Mutational analysis of a nanobody designed against a mormyrid pyrin domain-containing protein

A surface that mixes hydrophobic and charged side chains poses a double problem: a binder has to cover the nonpolar groups without stripping water from charges that it cannot pair. The site considered here, on a pyrin domain-containing protein from the fish family Mormyridae, is of this kind, with leucines, valines and aromatic rings lying among glutamates and lysines. The binder is a nanobody (VHH).

Target sequence: MTGNSLTDLLLENLKELDDDQLKEFKWKLSHTKYKELKPLSRGQVKHLDRTDLADTMISSYMEVGALEVTLEILKNMTLNDLAGRLKEDLQKCNHIFNLSCFSYKF

Starting design: EVQLLESGGGEVQPGGSLRLSCAASGFTDSGLYMHWYRQAPGKQREWVSTITYLGLELYAESVKGRFTISRDNAKNTLYLQMSSLRAEDTAVYYCARQDIGAREPGVWGQGTLVTVKP

Here is the predicted structure of the unmutated complex.
């Protein structure tokens, strides 16, 4: 088993944001369209702490989708060191697409 | 309904290159997750590479730096450029499509055989 779940990875990245950055992140999240998925509304995310925000993003986009949305927002906020680290951490979780692990849960 | 058809497999010498194509038909929207998997004889199917709906490219460690996934949305075609091929890359290669809300691919191609002579 790898050491990190995708949920933990998302929360760790949200924890890297200070309060002003988190406010900007949530604003961008509520103004971003993703294909067949509705954007999260501002009222839905405005008051969420980092943990509840992670849960809400996963509920809306699934784990990999939530991480990809996060990566795009971090790039748009010019937080390129954090975005780069997230991209590398996603590569380390490459086993998540391995069909032989269907019986295991995180 | 989306149907996927791989092509481009064949025999190659170690160190050689091949480009696999996966033509999608019945396509109604630009890609969700598109994947390449491979299965060597007697082994489980294993993940090779993914391109996400926002264009992020992910690779299995065993192929990182040697394989490149890409997509041409105008042609509804997924590609896998393989270089520096090794005997262990010998397998049937499958493309697969996965909806963003699914835990695993829902549509698979029939596969194309790549043989790297030892």
């Amino acid at each position: 088993m790898t050491g990190n779940s995708l949920t933990d990875l998302l929360l760790e990245n949200l924890k890297e944001l200070d309060d002003d950055q988190l406010k900007e992140f949530k604003w961008k999240l509520s103004h971003t369209k993703y294909k067949e998925l509705k954007p999260l509304s501002r009222g839905q995310v405005k008051h969420l702490d980092r943990t509840d925000l992670a849960d809400t993003m996963i509920s809306s986009y699934m784990e990999v989708g939530a991480l990809e949305v996060t990566l795009e927002i971090l790039k748009n906020m010019t937080l390129n060191d954090l975005a780069g680290r997230l991209k590398e951490d996603l590569q380390k979780c490459n086993h998540i697409f391995n069909l032989s692990c269907f019986s295991y849960k995180f | 309904e989306v149907q996927l058809l791989e092509s481009g497999g064949g025999e190659v010498q170690p160190g050689g290159s091949l480009r696999l194509s996966c033509a999608a038909s019945g396509f109604t929207d630009s890609g969700l997750y598109m994947h390449w998997y491979r299965q060597a004889p007697g082994k489980q199917r294993e993940w090779v590479s993914t391109i996400t709906y926002l264009g992020l490219e992910l690779y299995a460690e065993s192929v990182k730096g040697r394989f490149t996934i890409s997509r041409d949305n105008a042609k509804n075609t997924l590609y896998l450029q393989m270089s520096s091929l090794r005997a262990e890359d010998t397998a049937v290669y499958y493309c697969a499509r996965q909806d963003i809300g699914a835990r695993e691919p829902g549509v698979w191609g029939q596969g194309t055989l790549v043989t790297v002579k030892p």

Residues are numbered sequentially along each chain, not by an antibody convention. The structures are computed, and every statement about binding rests on a prediction of the interface rather than on a measurement.

In the starting model, the binder's second complementarity-determining region (CDR2) reaches Tyr34 and Lys35 in a target loop and Glu68, Glu72, Leu90 and Phe97 in target helices. CDR1 and the framework also meet target Phe97, while CDR3 rests against target Leu37 and Met62. Each trial mutates the best design so far, called the baseline, and is compared with it.

(1) A102R, in CDR3, has a neutral predicted effect. Neither the small alanine nor the long, cationic arginine keeps a stable contact with the target. The neighbouring binder residue Arg103 gains a salt bridge to target Glu63, but no net advantage follows, and the mutation is not retained.

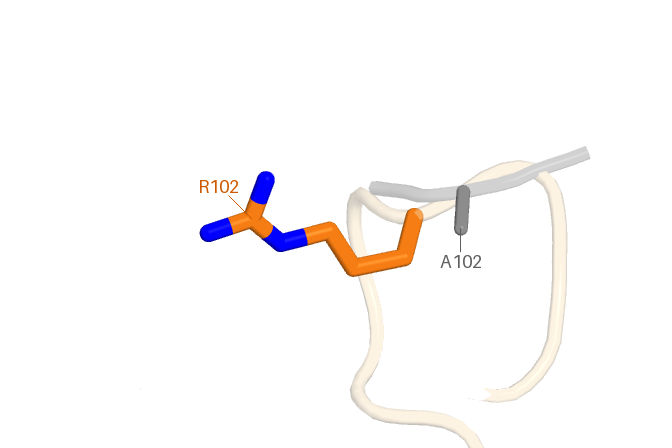
A102R, with no target residue near enough to draw; in the close-ups, the old side chain is gray, the new one orange and target residues blue. Each close-up shows one of several predicted models, with close polar atoms joined by dashes; a bond that most other predictions lack is treated as absent in the text.

(2) T50F and T52K are made together in CDR2, and their predicted effect is strongly negative. In the baseline, binder Thr50 lies against target Phe97, and binder Thr52 touches and hydrogen-bonds to target Glu68. The variant cannot be placed reliably on the target. Although phenylalanine could in principle stack with Phe97 and lysine pair with Glu68, the larger side chains may not fit together here. Neither can be blamed alone.

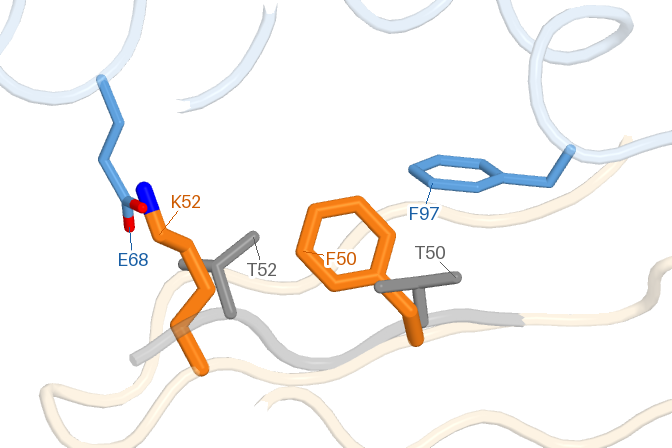
T50F and T52K with target Glu68 and Phe97, the variant superimposed on the earlier design's pose.

(3) For L54D, in CDR2, the predicted effect is strongly negative. Binder Leu54 lies against target Glu68 and Glu72, whereas the aspartate variant has no dependable binding geometry. A carboxylate here probably both removes nonpolar contact and repels the two glutamates.

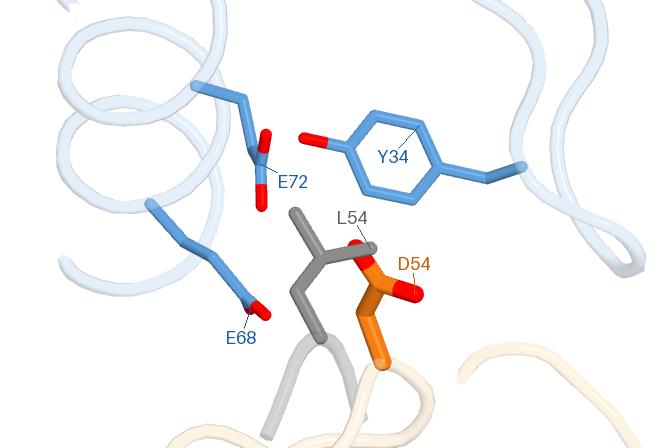
L54D with target Tyr34, Glu68 and Glu72.

(4) T52D, in CDR2, has a large negative predicted effect. The hydroxyl of binder Thr52 can donate a hydrogen bond to target Glu68, which an ionised aspartate side chain cannot do. No trustworthy complex emerges for the variant, so repulsion between the two carboxylates is a plausible inference only.

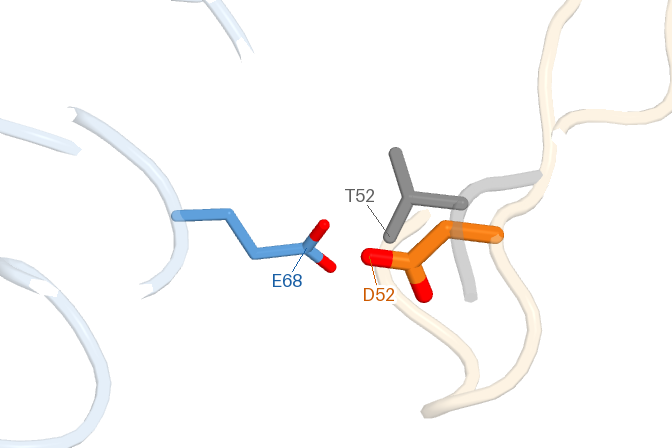
T52D with target Glu68, the variant superimposed on the earlier design's pose.

(5) The predicted effect of Y53K, in CDR2, is negative. Binder Tyr53 rests against target Tyr34 and Lys35, and with lysine in its place the binder's position becomes uncertain. A positive charge beside target Lys35 may suit this loop less well than an uncharged packing surface.

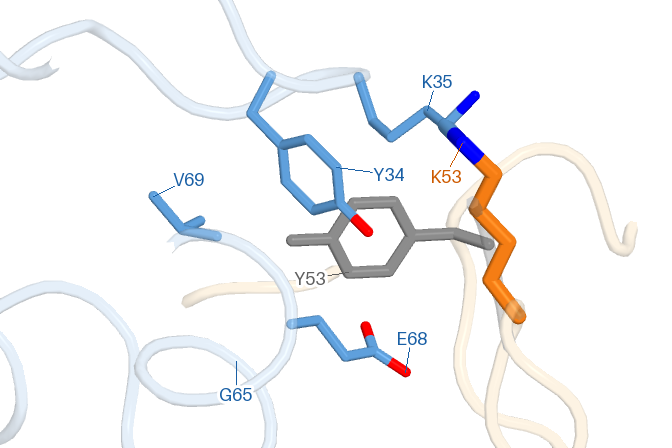
Y53K with target Tyr34, Lys35, Gly65, Glu68 and Val69.

(6) G31P, in CDR1, is neutral in its predicted effect. The glycine only grazes target Lys35, and the proline only grazes target Leu37, while binder Trp47 loses its contact with target Phe97. Stiffening the backbone at this peripheral position appears to offer little, and the starting design remains the baseline.

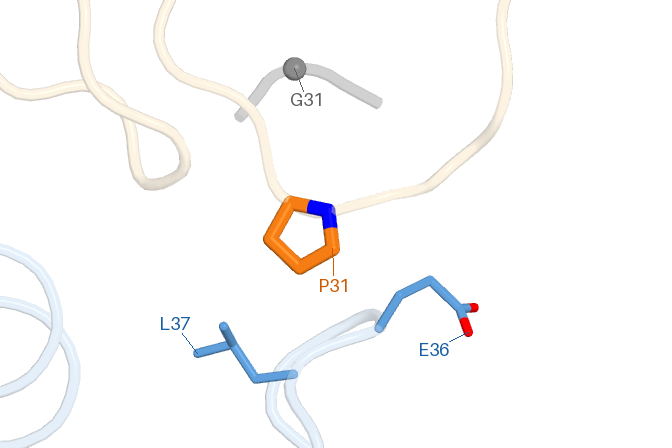
G31P with target Glu36 and Leu37, the old binder superimposed on the new pose.

(7) L32Y in CDR1 and E57I in CDR2 together have a positive predicted effect, and both enter the baseline. Binder position 32 has no lasting target contact before or after. Binder Glu57 has none either, but Ile57 hydrogen-bonds through its backbone to target Gln91. Because any residue offers a backbone, the gain may reflect a better-placed loop, although the two mutations' contributions cannot be separated.

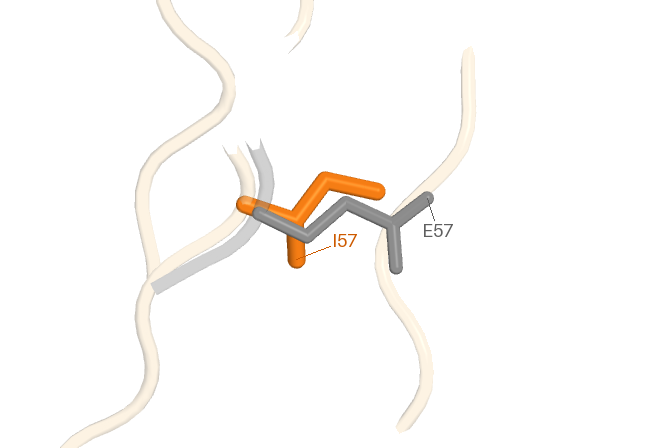
E57I, with no target residue near enough to draw.

(8) With R103M, in CDR3, the predicted effect is negative. Binder Arg103 lies against target Met62, and although methionine seems a natural nonpolar partner for it, the variant finds no reliable placement. The arginine's charge may matter, given its salt bridge to target Glu63 in the first trial.

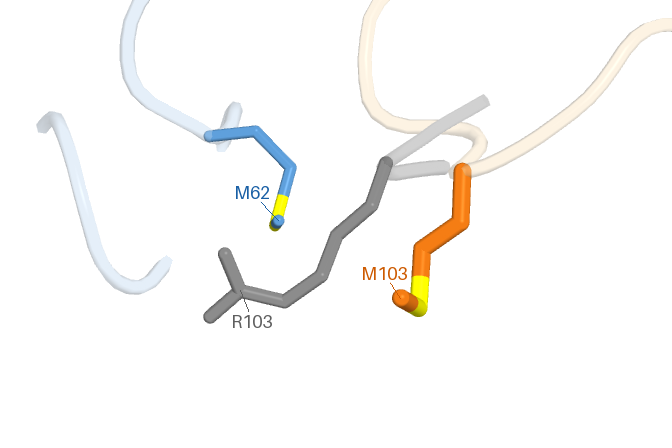
R103M with target Met62.

(9) Y33S in CDR1 is combined with L56E in CDR2, and the predicted effect is strongly negative. Binder Tyr33 covers target Val64 and Phe97 and hydrogen-bonds to the backbone of target Gly65, while binder Leu56 lies along target Lys87. The variant's contacts cannot be assigned with confidence. Lost nonpolar surface may outweigh any attraction between the new glutamate and Lys87, but either mutation could be responsible.

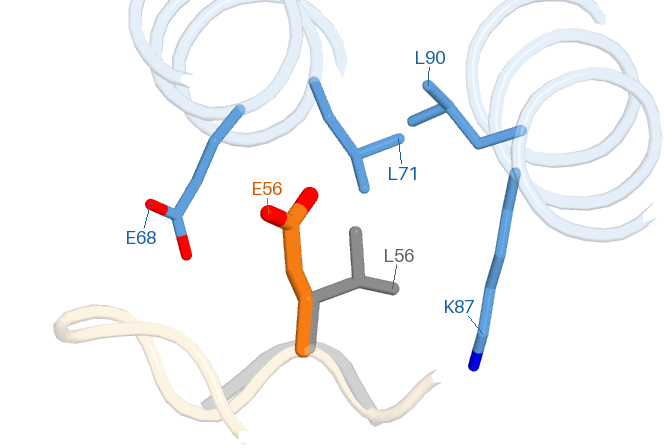
L56E with target Glu68, Leu71, Lys87 and Leu90, the variant superimposed on the earlier design's pose.

(10) Y53V, in CDR2, has a neutral predicted effect and is not retained. The tyrosine's contacts with target Tyr34 and Lys35, including a hydrogen bond to the Lys35 backbone, give way to a valine contact with target Leu37. Binder Leu54 meanwhile gains contacts with target Lys35, Leu37 and Val69. Set beside Y53K, this suggests that the ring is dispensable when a nonpolar replacement lets the loop repack.

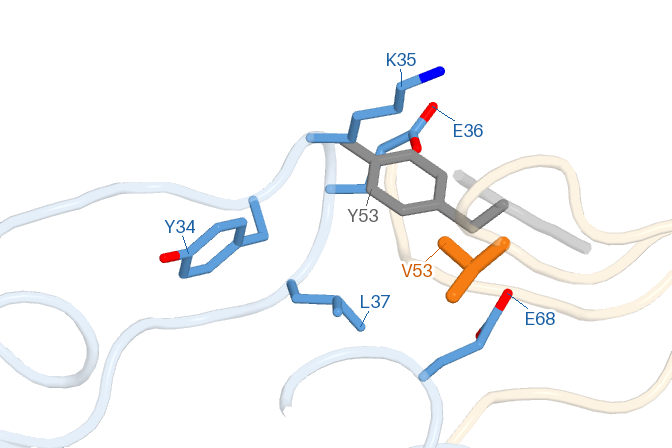
Y53V with target Tyr34, Lys35, Glu36, Leu37 and Glu68.

(11) The predicted effect of L58N, in CDR2, is large and negative. Binder Leu58 sits against Leu90 and Gln91 on a target helix, and the asparagine variant yields no well-defined complex. Asparagine is not much smaller than leucine but is polar, which points to a need for hydrophobic contact here.

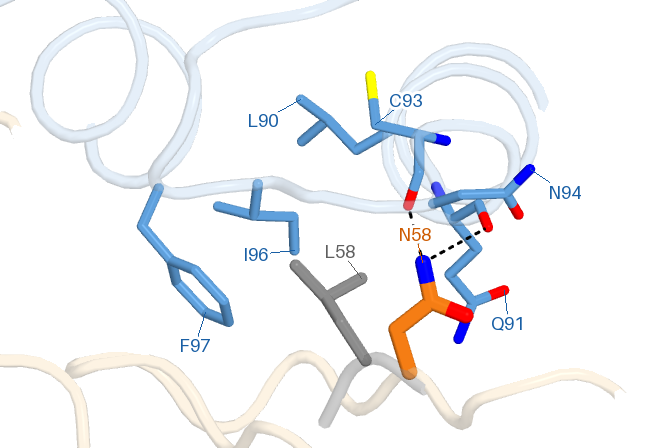
L58N with target Leu90, Gln91, Cys93, Asn94, Ile96 and Phe97.

(12) G101F, in CDR3, has a strongly positive predicted effect and joins the baseline. Glycine scarcely reaches target Tyr61 and Met62, whereas phenylalanine packs against both, plausibly filling unused space. CDR2 also adjusts: binder Tyr53 gains a backbone hydrogen bond to target Lys35 but leaves target Tyr34, and binder Leu54 exchanges target Glu72 for Lys35 and Leu37. Binder Thr52 no longer packs against target Glu68.

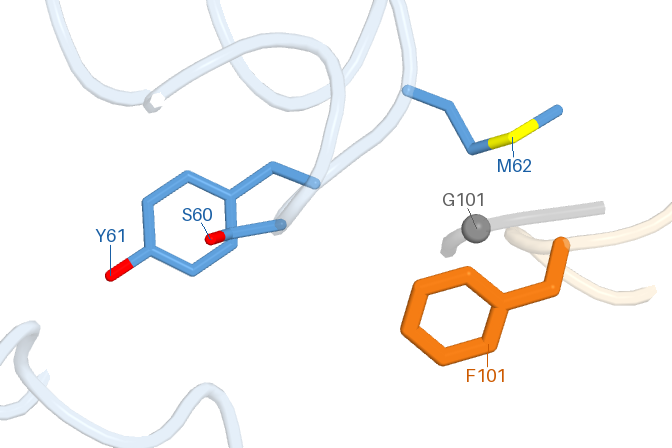
G101F with target Ser60, Tyr61 and Met62.

(13) For M34T, in CDR1, the predicted effect is positive, and the mutation is carried forward. Neither side chain holds a contact with the target, so direct interactions do not explain the result. Binder Thr52 regains its packing against target Glu68 and binder Tyr53 adds a backbone hydrogen bond to that residue, while binder Leu54 leaves target Leu37. An indirect influence on loop position is possible.

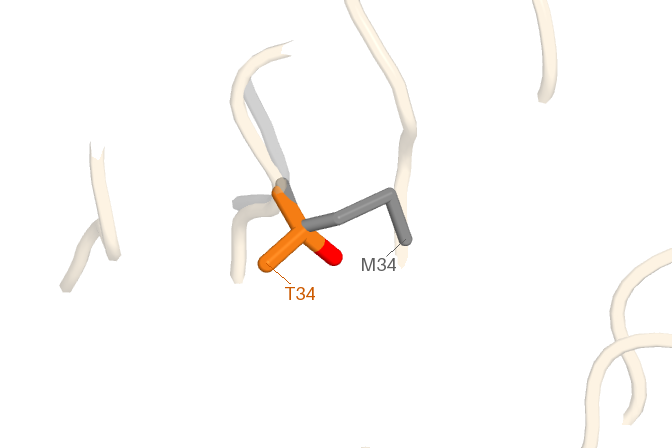
M34T, with no target residue near enough to draw.

(14) I100L, in CDR3, has a negative predicted effect. Isoleucine only brushes target Leu37 and Met62, whereas leucine packs against target Tyr34 and Lys35. Binder Tyr53 and Phe101 also gain contacts, with target Tyr34 and Leu37 respectively. However, binder Tyr53 loses its hydrogen bonds to target Lys35 and Glu36, and binder Thr52 its packing against target Glu68. The added contacts appear to be worth less than those displaced.

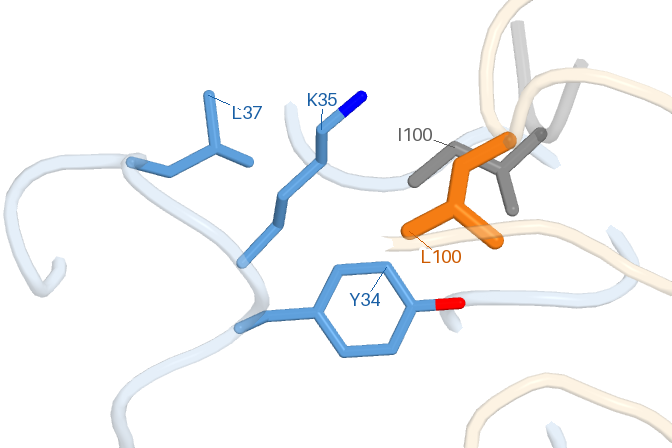
I100L with target Tyr34, Lys35 and Leu37.

(15) With F101Q, in CDR3, the predicted effect is neutral, so phenylalanine stays. Binder Phe101 contacts target Met62, whereas Gln101 contacts target Leu37. Binder Gly31 and Tyr33 gain hydrogen bonds to target Glu36 and Tyr34 respectively. Binder Tyr53 trades its hydrogen bonds to target Lys35 and Glu36 for contact with target Tyr34, and binder Thr52 loses packing against target Glu68. Reaching the target may therefore matter more at position 101 than aromaticity.

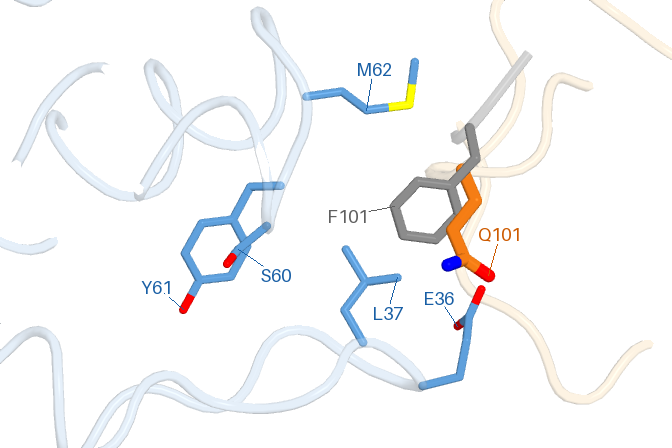
F101Q with target Glu36, Leu37, Ser60, Tyr61 and Met62.

(16) L54V, in CDR2, is strongly negative in its predicted effect. Binder Leu54 spans Tyr34 and Lys35 of the target loop and Glu68 and Val69 of the target helix. Valine keeps the contacts with Lys35 and Glu68, including the backbone hydrogen bond to the latter, but misses Tyr34 and Val69. Binder Tyr53 also loses its backbone hydrogen bond to target Glu68. Together with L54D, this suggests that the position needs length as well as hydrophobicity.

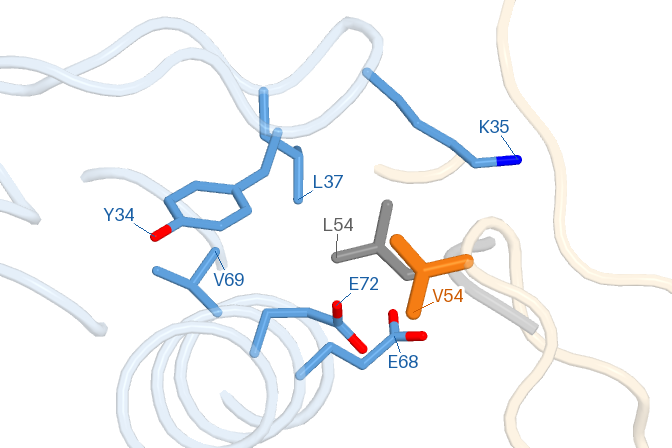
L54V with target Tyr34, Lys35, Leu37, Glu68, Val69 and Glu72.

(17) The predicted effect of T52L, in CDR2, is neutral, and the baseline is unchanged. Leucine gives up threonine's hydrogen bond to target Glu68 but packs against target Val64, Glu68 and Phe97. The backbones of binder Gly55 and Leu56 now hydrogen-bond to Glu68, which may compensate. Binder Leu54 gains contact with target Glu72, while binder Tyr33 loses target Phe97.

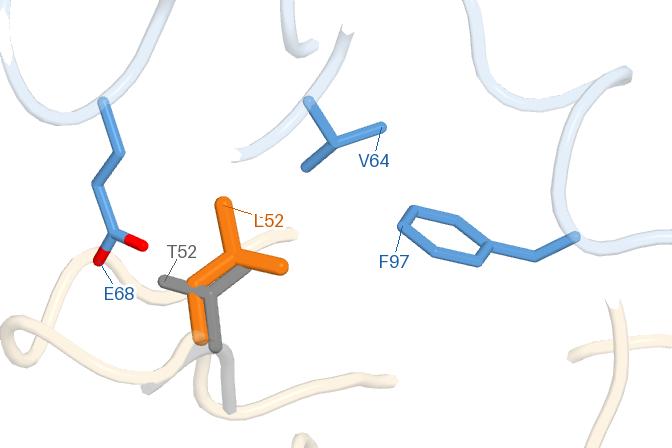
T52L with target Val64, Glu68 and Phe97.

The best design overall is that of trial 13, which carries L32Y, M34T, E57I and G101F. Their combined predicted effect relative to the start is strongly positive, and the interface is modelled with confidence.

Final design: EVQLLESGGGEVQPGGSLRLSCAASGFTDSGYYTHWYRQAPGKQREWVSTITYLGLILYAESVKGRFTISRDNAKNTLYLQMSSLRAEDTAVYYCARQDIFAREPGVWGQGTLVTVKP

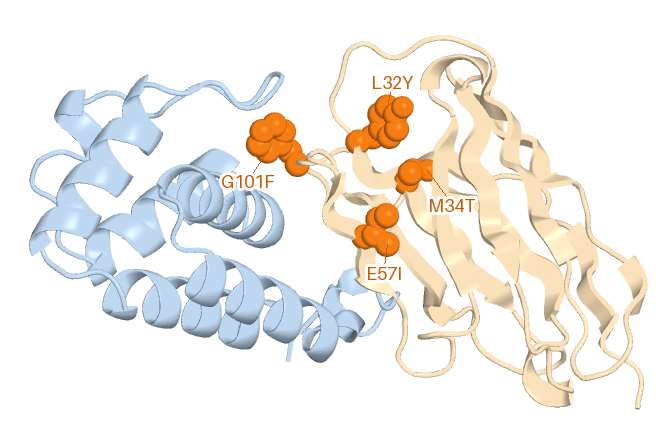
The whole final complex, with the target pale blue, the binder pale orange and the side chains that differ from the start as orange spheres.

Against this target, the predictions favor an interface centred on a largely nonpolar CDR2. Binder position 54 is best served by leucine, which bridges the target's loop and helix, and position 58 by a hydrophobic side chain against target Leu90 and Gln91. Position 52 accepts threonine or leucine, and position 53 tyrosine or valine, all uncharged. The binder's backbone supplies much of the polar complement, through hydrogen bonds to target Lys35, Glu68 and Gln91.

Around this centre, binder Tyr33, His35, Trp47 and Thr50 surround target Phe97, and the framework residues Tyr37, Arg45 and Trp108 meet target Leu99, although none of these is tested singly. In CDR3, the predictions favor a side chain at 101 that reaches the target, either phenylalanine or glutamine, and arginine at 103, which lies against target Met62 and pairs with Glu63. They also prefer isoleucine to leucine at binder position 100 and, away from direct contact, threonine to methionine at 34. The changes they argue against are acidic residues facing target Glu68 and Glu72, lysine beside target Lys35, and shorter or more polar replacements for the binder's leucines at 54 and 58.